# Tuning a minibinder against a core-binding domain

The target is a core-binding (CB) domain-containing protein from Bacillaceae, and the sequence shown may be just one domain of it. Its site is largely helical, mixing aromatic side chains with charged ones.

Target sequence: MSSYKECIYIAGHIRQDKQTKMWMYSIEAGVDLAGKRKRKIKRGFKTKTEAKHAMTLAIAKLEKEAITNSETEERSMLLGDYLNYWLKMYVVSNTTHNTYKGYERIIRVHLLPALGKISLEQITVRDIQNYYLKKLRPPGECTKEDDGLSAQSVKHHHRVLCKALNDAVDWEFIDKM

The binder is a 79-residue miniprotein with three helices.

Starting binder: SPDEAGVDRAYQWPLRRQLRRVRRELARRGLDPRAVSFAEVYAEMGPPEPGSQPLLHPRRLFRRVLRIALRIARAAAAQ

Structure prediction before any mutation:
Amino acid sequence: MSSYKECIYIAGHIRQDKQTKMWMYSIEAGVDLAGKRKRKIKRGFKTKTEAKHAMTLAIAKLEKEAITNSETEERSMLLGDYLNYWLKMYVVSNTTHNTYKGYERIIRVHLLPALGKISLEQITVRDIQNYYLKKLRPPGECTKEDDGLSAQSVKHHHRVLCKALNDAVDWEFIDKM
Amino acid sequence: SPDEAGVDRAYQWPLRRQLRRVRRELARRGLDPRAVSFAEVYAEMGPPEPGSQPLLHPRRLFRRVLRIALRIARAAAAQ
Repeated sequence: MSSYKECIYIAGHIRQDKQTKMWMYSIEAGVDLAGKRKRKIKRGFKTKTEAKHAMTLAIAKLEKEAITNSETEERSMLLGDYLNYWLKMYVVSNTTHNTYKGYERIIRVHLLPALGKISLEQITVRDIQNYYLKKLRPPGECTKEDDGLSAQSVKHHHRVLCKALNDAVDWEFIDKM
Repeated sequence: SPDEAGVDRAYQWPLRRQLRRVRRELARRGLDPRAVSFAEVYAEMGPPEPGSQPLLHPRRLFRRVLRIALRIARAAAAQ
């Protein structure tokens, strides 16, 4: 288990009992001193809205009983989570369909597998340069088409990644690159 | 789905950062910064919607989070 600073989770689920049609919530509230998972469960809500309201209040109470939330906030957001957000919330609505498809392919096929698990706040110029070196065709090889990517293709990947990261700075997902 | 969970995690991040700033503003106004939880703010904001310009503009996001937080904190102070 992580440190106690990470035991306060804002994670809740709302479900409907298939037989009674009544709603319930379940909150993951961390781990107790004995190492068992803490859960708070309430059943018997007539509507989803009532269950959701009750869950919100229960989570809010837990949050207010903890120490200041500055120590319980998520430590990092993954680059992959941000890139998927950027695609779905910005790119899809602000570019042509063909541009979106091009960006989506680069992100899904190339950027996520290589860089997606790096923290958005911790990614460095070195991480990005190492990625480009791995994608480029090895020096001195002039063989089949499966030898890696052209410099022009890697430059296009660079422009896509930089555009997304500049937006992250502008939107204050991160402070400054 | 993992894709939706990742999008939601990314959506929550700027909200949490803005709530930290809003809590400092509450304190400056003499309101209790601990009266407002992230869960209450998230419930009011709702799930992310594609192309939502207010979520892409930090000043507009700050204003919306501040409006929600002021309502909650003022209600708590009146009790």

All structures and changes in binding here come from computation, not measurement. Each mutant is compared with the working design, the best binder so far.

## Helix 2 and the following loop

Is G51Y/L56V harmful or helpful to the complex? The binder's Gly51 grazes target Ser93, and its Leu56 rests on target Trp171.

The prediction is that it is harmful. Tyr51 leans on Ser93, Val56 still meets Trp171, and binder Val7 gains target Met89, so the contacts do not explain the decline. The loop may need glycine's flexibility or leucine's reach.

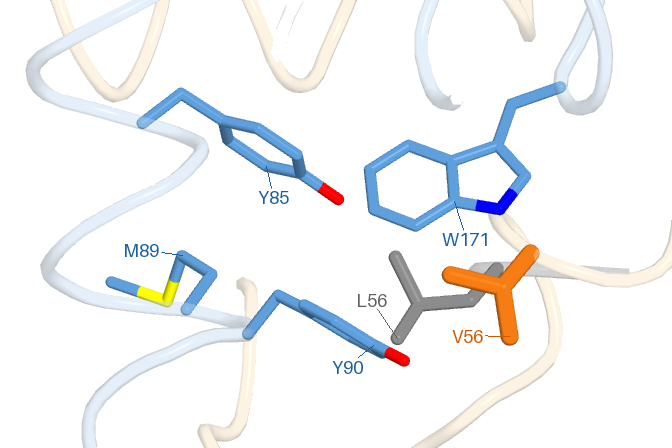
L56V, with the old side chain in gray, the new one in orange, and target Tyr85, Met89, Tyr90 and Trp171 in blue. Each close-up shows one of several predicted models, with close polar atoms joined by dashes; the discussion ignores those that don't recur across predictions.

What does E40Y/P48L do to binding strength? The binder's Glu40 touches target Ala60 and forms a salt bridge with Lys64, while its Pro48 lies against target Met89.

Predicted binding falls sharply. The mutant cannot be placed reliably on the target, so its contacts are unknown. Tyrosine may be too bulky here, or the loop may depend on proline's stiffness.

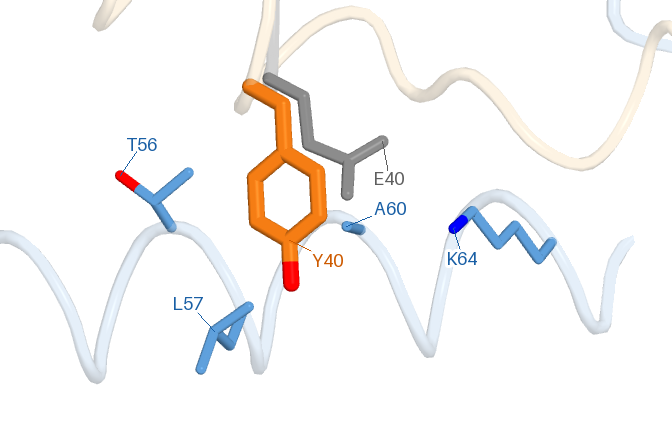
E40Y laid onto the earlier pose, near target Thr56, Leu57, Ala60 and Lys64.

## Helix 1 and the connecting loops

Should you prioritize A10L/L56P for making? The binder's Ala10 nestles against target Asp81 and Tyr85, and its Leu56 against target Trp171.

No, computed binding drops steeply, and no trustworthy pose emerges. Leucine may overfill alanine's space, or proline may distort the loop.

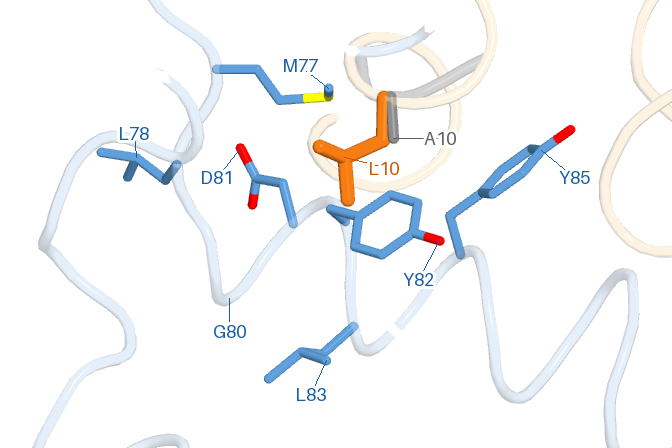
A10L laid onto the earlier pose, among target residues including Met77, Asp81 and Tyr85.

Does A10S/R23Q raise, lower or preserve binding? The binder's Ala10 sits against target Asp81 and Tyr85, whereas its Arg23 has no lasting partner on the target.

It greatly lowers predicted binding, again leaving the pose uncertain. Serine is small but polar, so position 10 may need to be both small and nonpolar, although losing Arg23 could also be responsible.

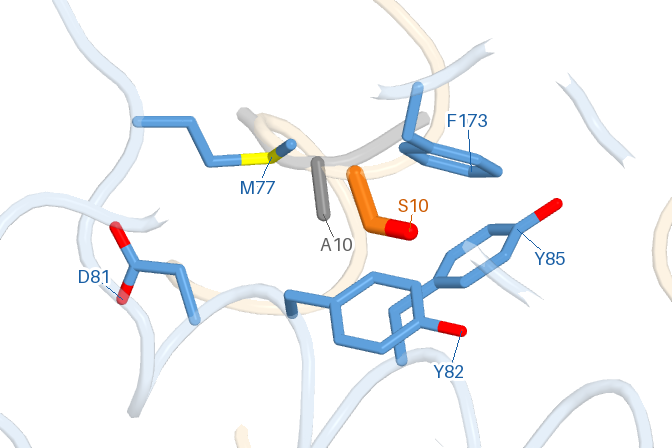
A10S laid onto the earlier pose, near target Met77, Asp81, Tyr85 and Phe173.

Can R23Y/V36F be regarded as beneficial? The binder's Arg23 makes no regular target contact, and its Val36 only brushes target Lys64.

No, it is modelled as strongly detrimental, with no dependable placement. Two new rings might disturb the binder's own fold. Since both mutants lacking Arg23 fare badly, that residue could also matter indirectly.

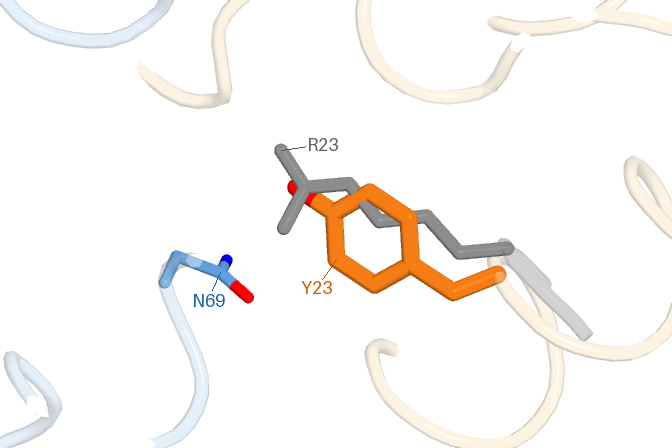
R23Y laid onto the earlier pose, near target Asn69.

## The face of helix 2

Does E40A/A43E show enhanced affinity over the working design? The binder's Glu40 meets target Ala60 and Lys64, and its Ala43 just reaches target Thr56.

Yes, predicted affinity is enhanced, and this becomes the working design. Neither new residue holds a steady contact. As the pose shifts, binder Ala35 loses its backbone hydrogen bond to target Lys64, and binder Ser37 stops resting on target Ala60 and Glu63. The contacts leave this gain unexplained.

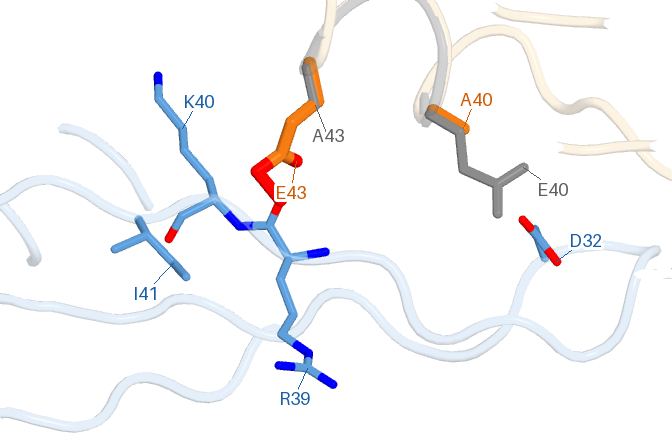
E40A/A43E with the old binder laid onto the new pose, near target Asp32, Arg39, Lys40 and Ile41.

## Helix 1 and the loops at the interface

Is G6S/P14V helpful or harmful? The binder's Gly6 skims target Asp81, and its Pro14 sits on target Phe173.

It is predicted to be very helpful, and both substitutions join the working design. Ser6 hydrogen-bonds to target Asp81 and Asn84, while Val14 keeps the Phe173 contact. In the shifted pose, binder Pro2 reaches target Asn84 and Leu87, and binder Glu4 pairs with target Lys88. Binder Trp13 loses its hydrogen bond to target Phe173, and binder Arg17 its salt bridge to target Asp175.

The new hydroxyl plausibly anchors the helix, and removing glycine and proline may steady it, but neither substitution can take sole credit.

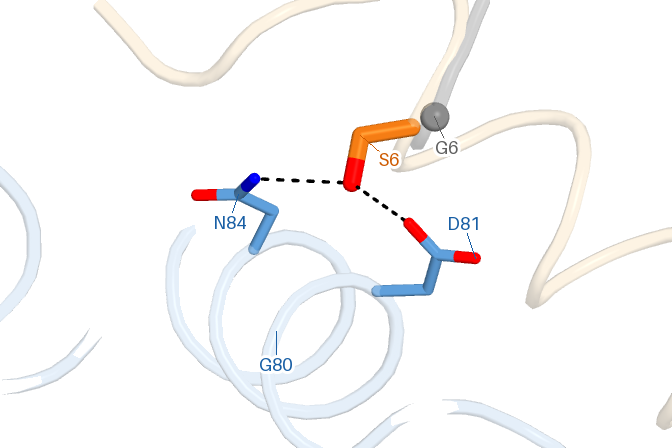
G6S with the old binder laid onto the new pose, beside target Gly80, Asp81 and Asn84.

How does R21K/P50E affect binding strength? The binder's Arg21 now only grazes target Glu172, and its Pro50 lies against target Lys88.

Computed binding is essentially unaffected, so the working design stays. Lys21 forms a salt bridge with Glu172, and Glu50 touches target Lys88 and Val92. Binder Val14 gains target Tyr85, and binder Gly51 makes a backbone hydrogen bond with Lys88. Added contacts need not bring a predicted gain.

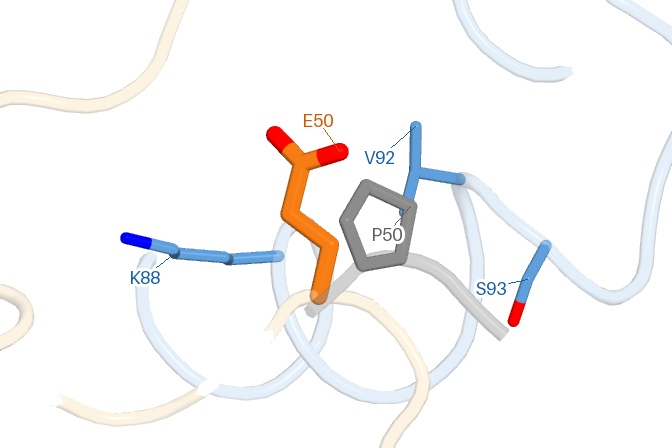
P50E near target Lys88, Val92 and Ser93.

Does Q12R/P50E deserve priority? The binder's Gln12 has no steady target partner, and its Pro50 rests on target Lys88.

Not particularly, as predicted binding hardly changes. Arg12 finds no partner either, and Glu50 touches Lys88 without forming a salt bridge. Binder Val14 and Gly51 gain the same contacts as before, and Arg16 meets target Glu74, but binder Leu55 loses its backbone hydrogen bond to target Tyr85. Both substituted positions appear tolerant.

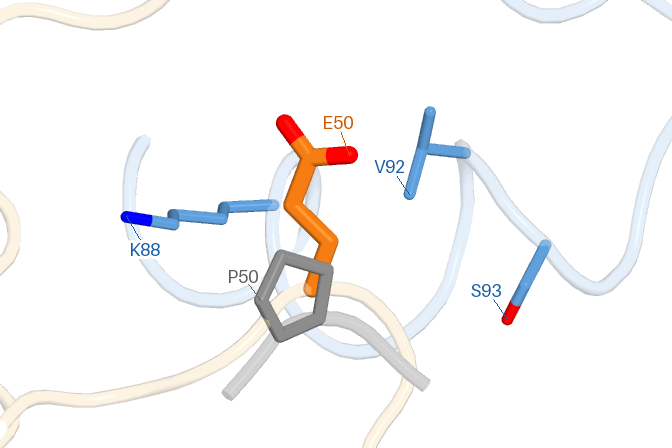
P50E beside target Lys88, Val92 and Ser93.

Will R9W/R34Y raise, lower or preserve binding? The binder's Arg9 forms a salt bridge with target Asp81. Its Arg34 pairs with target Glu63 and hydrogen-bonds to the backbone of target Tyr9.

It lowers modelled binding substantially. Trp9 spreads over target Arg75, Met77 and Asp81, Tyr34 keeps no steady contact, and binder Ser6 loses its hold on target Asp81 and Asn84. Nonpolar contact probably cannot replace the polar network around Asp81.

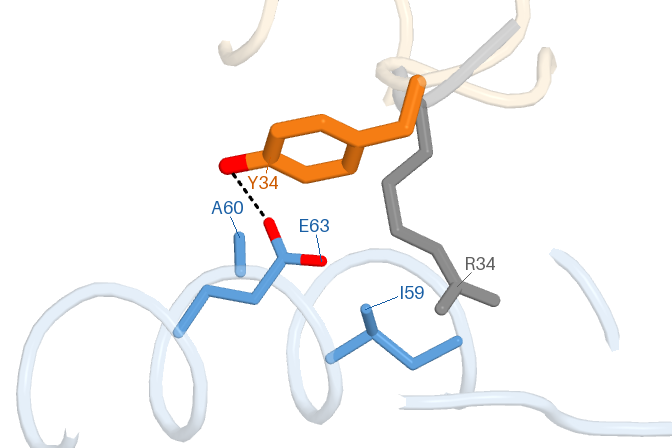
R34Y with the old binder laid onto the new pose, near target Ile59, Ala60 and Glu63.

Is R9L/P58A beneficial for engaging the target? The binder's Arg9 pairs with target Asp81, and its Pro58, at the start of helix 3, touches target Trp171 and Glu172.

No, the prediction is severely detrimental, and the pose is unresolved. Leucine, like tryptophan, cannot complement Asp81's charge, which suggests that Arg9 matters, though losing Pro58 may contribute.

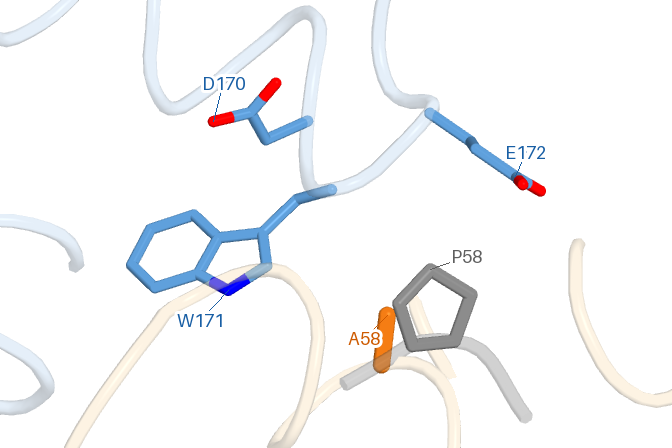
P58A near target Asp170, Trp171 and Glu172.

Does R34K/P50Q enhance affinity? The binder's Arg34 engages target Glu63 and Tyr9, and its Pro50 meets target Lys88.

No, expected affinity is comparable, and the working design is kept. Lys34 has no lasting contact, Gln50 moves to target Val92, and the extra contacts of binder Val14 and Gly51 reappear. Arg34's bonds thus seem dispensable, pointing toward position 9 as the likelier problem in R9W/R34Y.

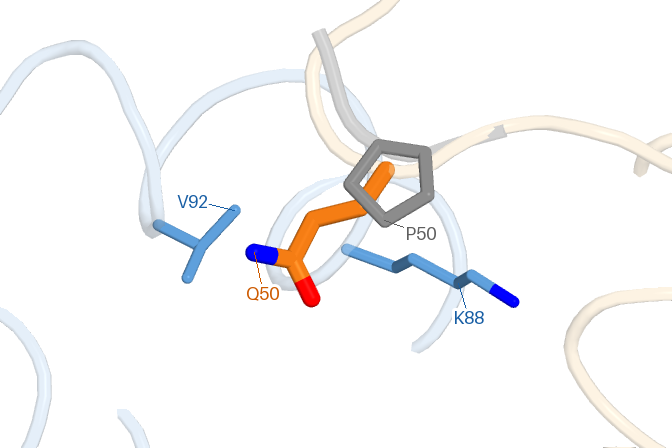
P50Q with the old binder laid onto the new pose, near target Lys88 and Val92.

## The aromatic patch and its edges

Does Y11L/L55V harm or help the complex? The binder's Tyr11 leans on target Tyr85, while its Leu55 touches target Met89 and hydrogen-bonds to Tyr85 through its backbone.

By the prediction, it harms it. Leu11 scarcely reaches Tyr85, and Val55 rests on that ring in place of its former contacts. The smaller side chains probably cover this patch less well.

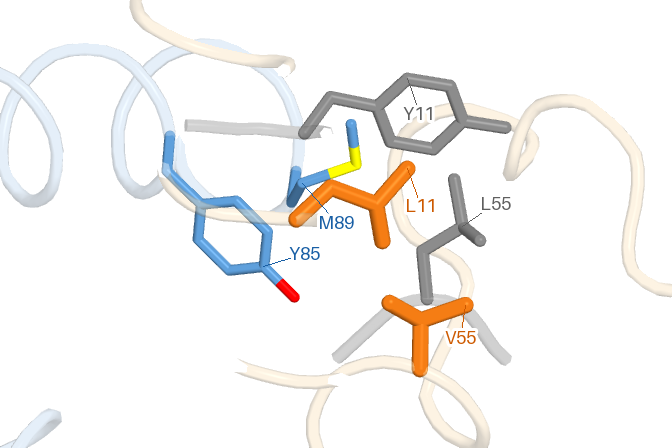
L55V and Y11L near target Tyr85 and Met89.

What is the impact of R21K/L56E on binding strength? The binder's Arg21 brushes target Glu172, and its Leu56 lies against target Met89, Tyr90 and Trp171.

Predicted strength stays about level, and the mutant is not adopted. Glu56 leaves the patch, and binder Leu55 and Pro58 also lose contacts. However, Lys21 pairs with Glu172, while binder Arg16, Val14 and His57 gain target Glu74, Tyr85 and Trp171, respectively. These gains may offset the losses.

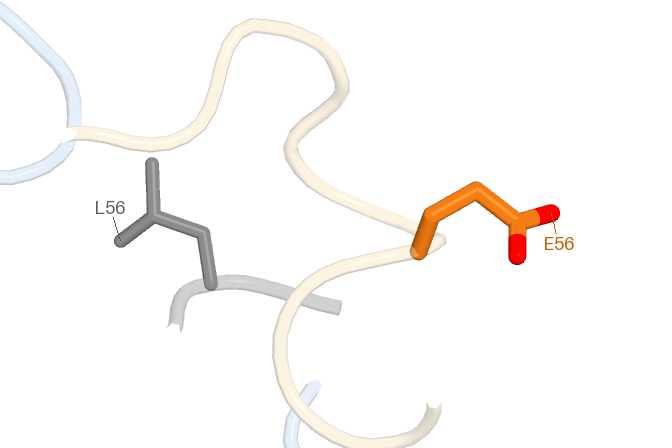
L56E with the old binder laid onto the new pose, with no target residue close enough to draw.

## Helices 1 and 2

Should Q18E/A40E be a priority? Neither Gln18 nor Ala40 of the binder holds a steady target contact.

Yes, computed binding rises, and this becomes the working design. Glu18 makes no lasting contact, but the restored Glu40 again meets target Ala60 and pairs with Lys64. Binder Ala35, Ser37 and Phe38 gain contacts with target Lys64, Ala60 and Glu63, respectively, while binder Leu55 loses its bond to target Tyr85.

Reseating helix 2 is a plausible cause. Yet Glu40 was earlier removed in a mutant that also improved, so its value may depend on context, and Glu18 may contribute.

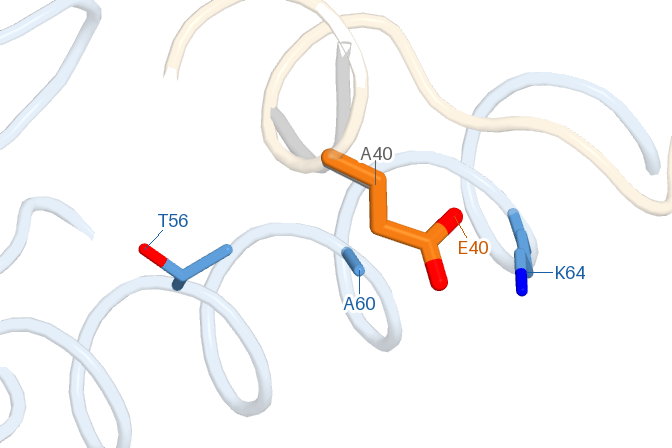
A40E with the old binder laid onto the new pose, near target Thr56, Ala60 and Lys64.

Is binding raised, lowered or preserved by R21T/F38Y? The binder's Arg21 now pairs with target Glu172. Its Phe38 touches target Ile10 and makes a backbone hydrogen bond to target Glu63.

Predicted binding is lowered. Neither new residue keeps a steady contact, and although binder Val14 gains target Tyr85, binder Ala35, Ser37 and Ala39 all lose contacts. Threonine lacks the charge and reach for Glu172, and tyrosine's hydroxyl may unseat helix 2.

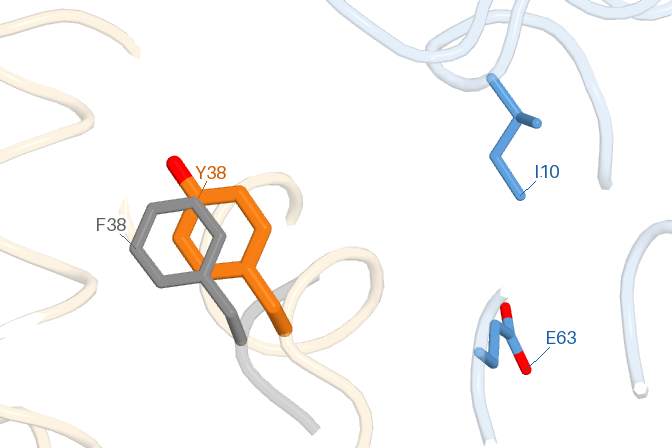
F38Y near target Ile10 and Glu63.

Would V7N/Y11W benefit target engagement? The binder's Val7 fits against target Asn84, Tyr85 and Lys88, and its Tyr11 against Tyr85.

No, it is predicted to be highly detrimental. Trp11 retains Tyr85, but Asn7 loses Asn84, binder Pro2 leaves target Asn84 and Leu87, and binder Glu4 parts from target Lys88. Polar asparagine or the larger ring may pry the start of helix 1 away.

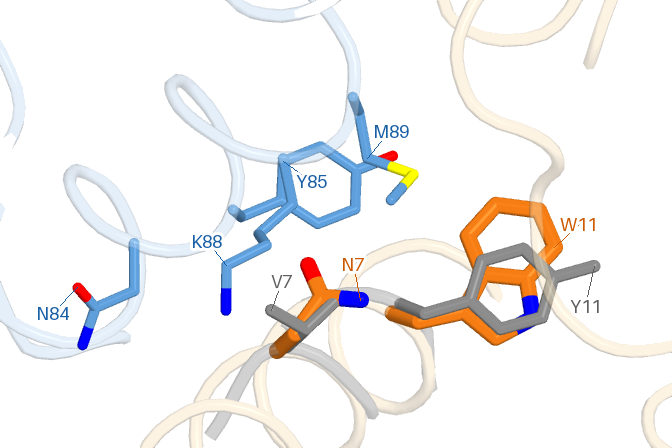
V7N and Y11W near target Asn84, Tyr85, Lys88 and Met89.

## What the target wants

The best design is the one produced by Q18E/A40E. It differs from the start by G6S/P14V/Q18E/A43E and is predicted to bind far better, with a confidently modelled interface.

Final binder: SPDEASVDRAYQWVLRRELRRVRRELARRGLDPRAVSFAEVYEEMGPPEPGSQPLLHPRRLFRRVLRIALRIARAAAAQ

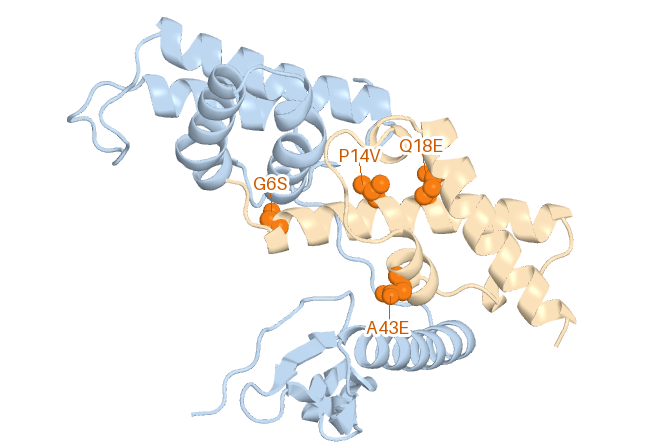
The final complex, with the target in pale blue, the binder in pale orange and side chains that differ from the start as orange spheres.

The predictions favor a well-seated helix 1, with binder Ser6 and Arg9 offering a hydroxyl and a positive charge to target Asp81. Around target Tyr85, they favor the binder's nonpolar Val7, small Ala10 and aromatic Tyr11. Binder Trp13 and Val14 cover target Phe173, and a long, positive side chain at binder position 21 suits target Glu172.

On helix 2, the favored design sets Phe38 against target Ile10, with Glu40 and Glu43 pairing with target Lys64 and Lys52. Binder Pro48, Leu55, Leu56 and Pro58 cover the patch around target Met89 and Trp171, while binder positions 12 and 50 look more forgiving.

The predictions argue against removing the binder's charge at position 9, making its positions 7 or 10 polar, enlarging Ala10, resizing Tyr11, or adding aromatic bulk around helix 2. Replacing binder Arg23 or the prolines at 48 and 58 also looks risky. Because the substitutions came in pairs, each of these preferences remains an inference.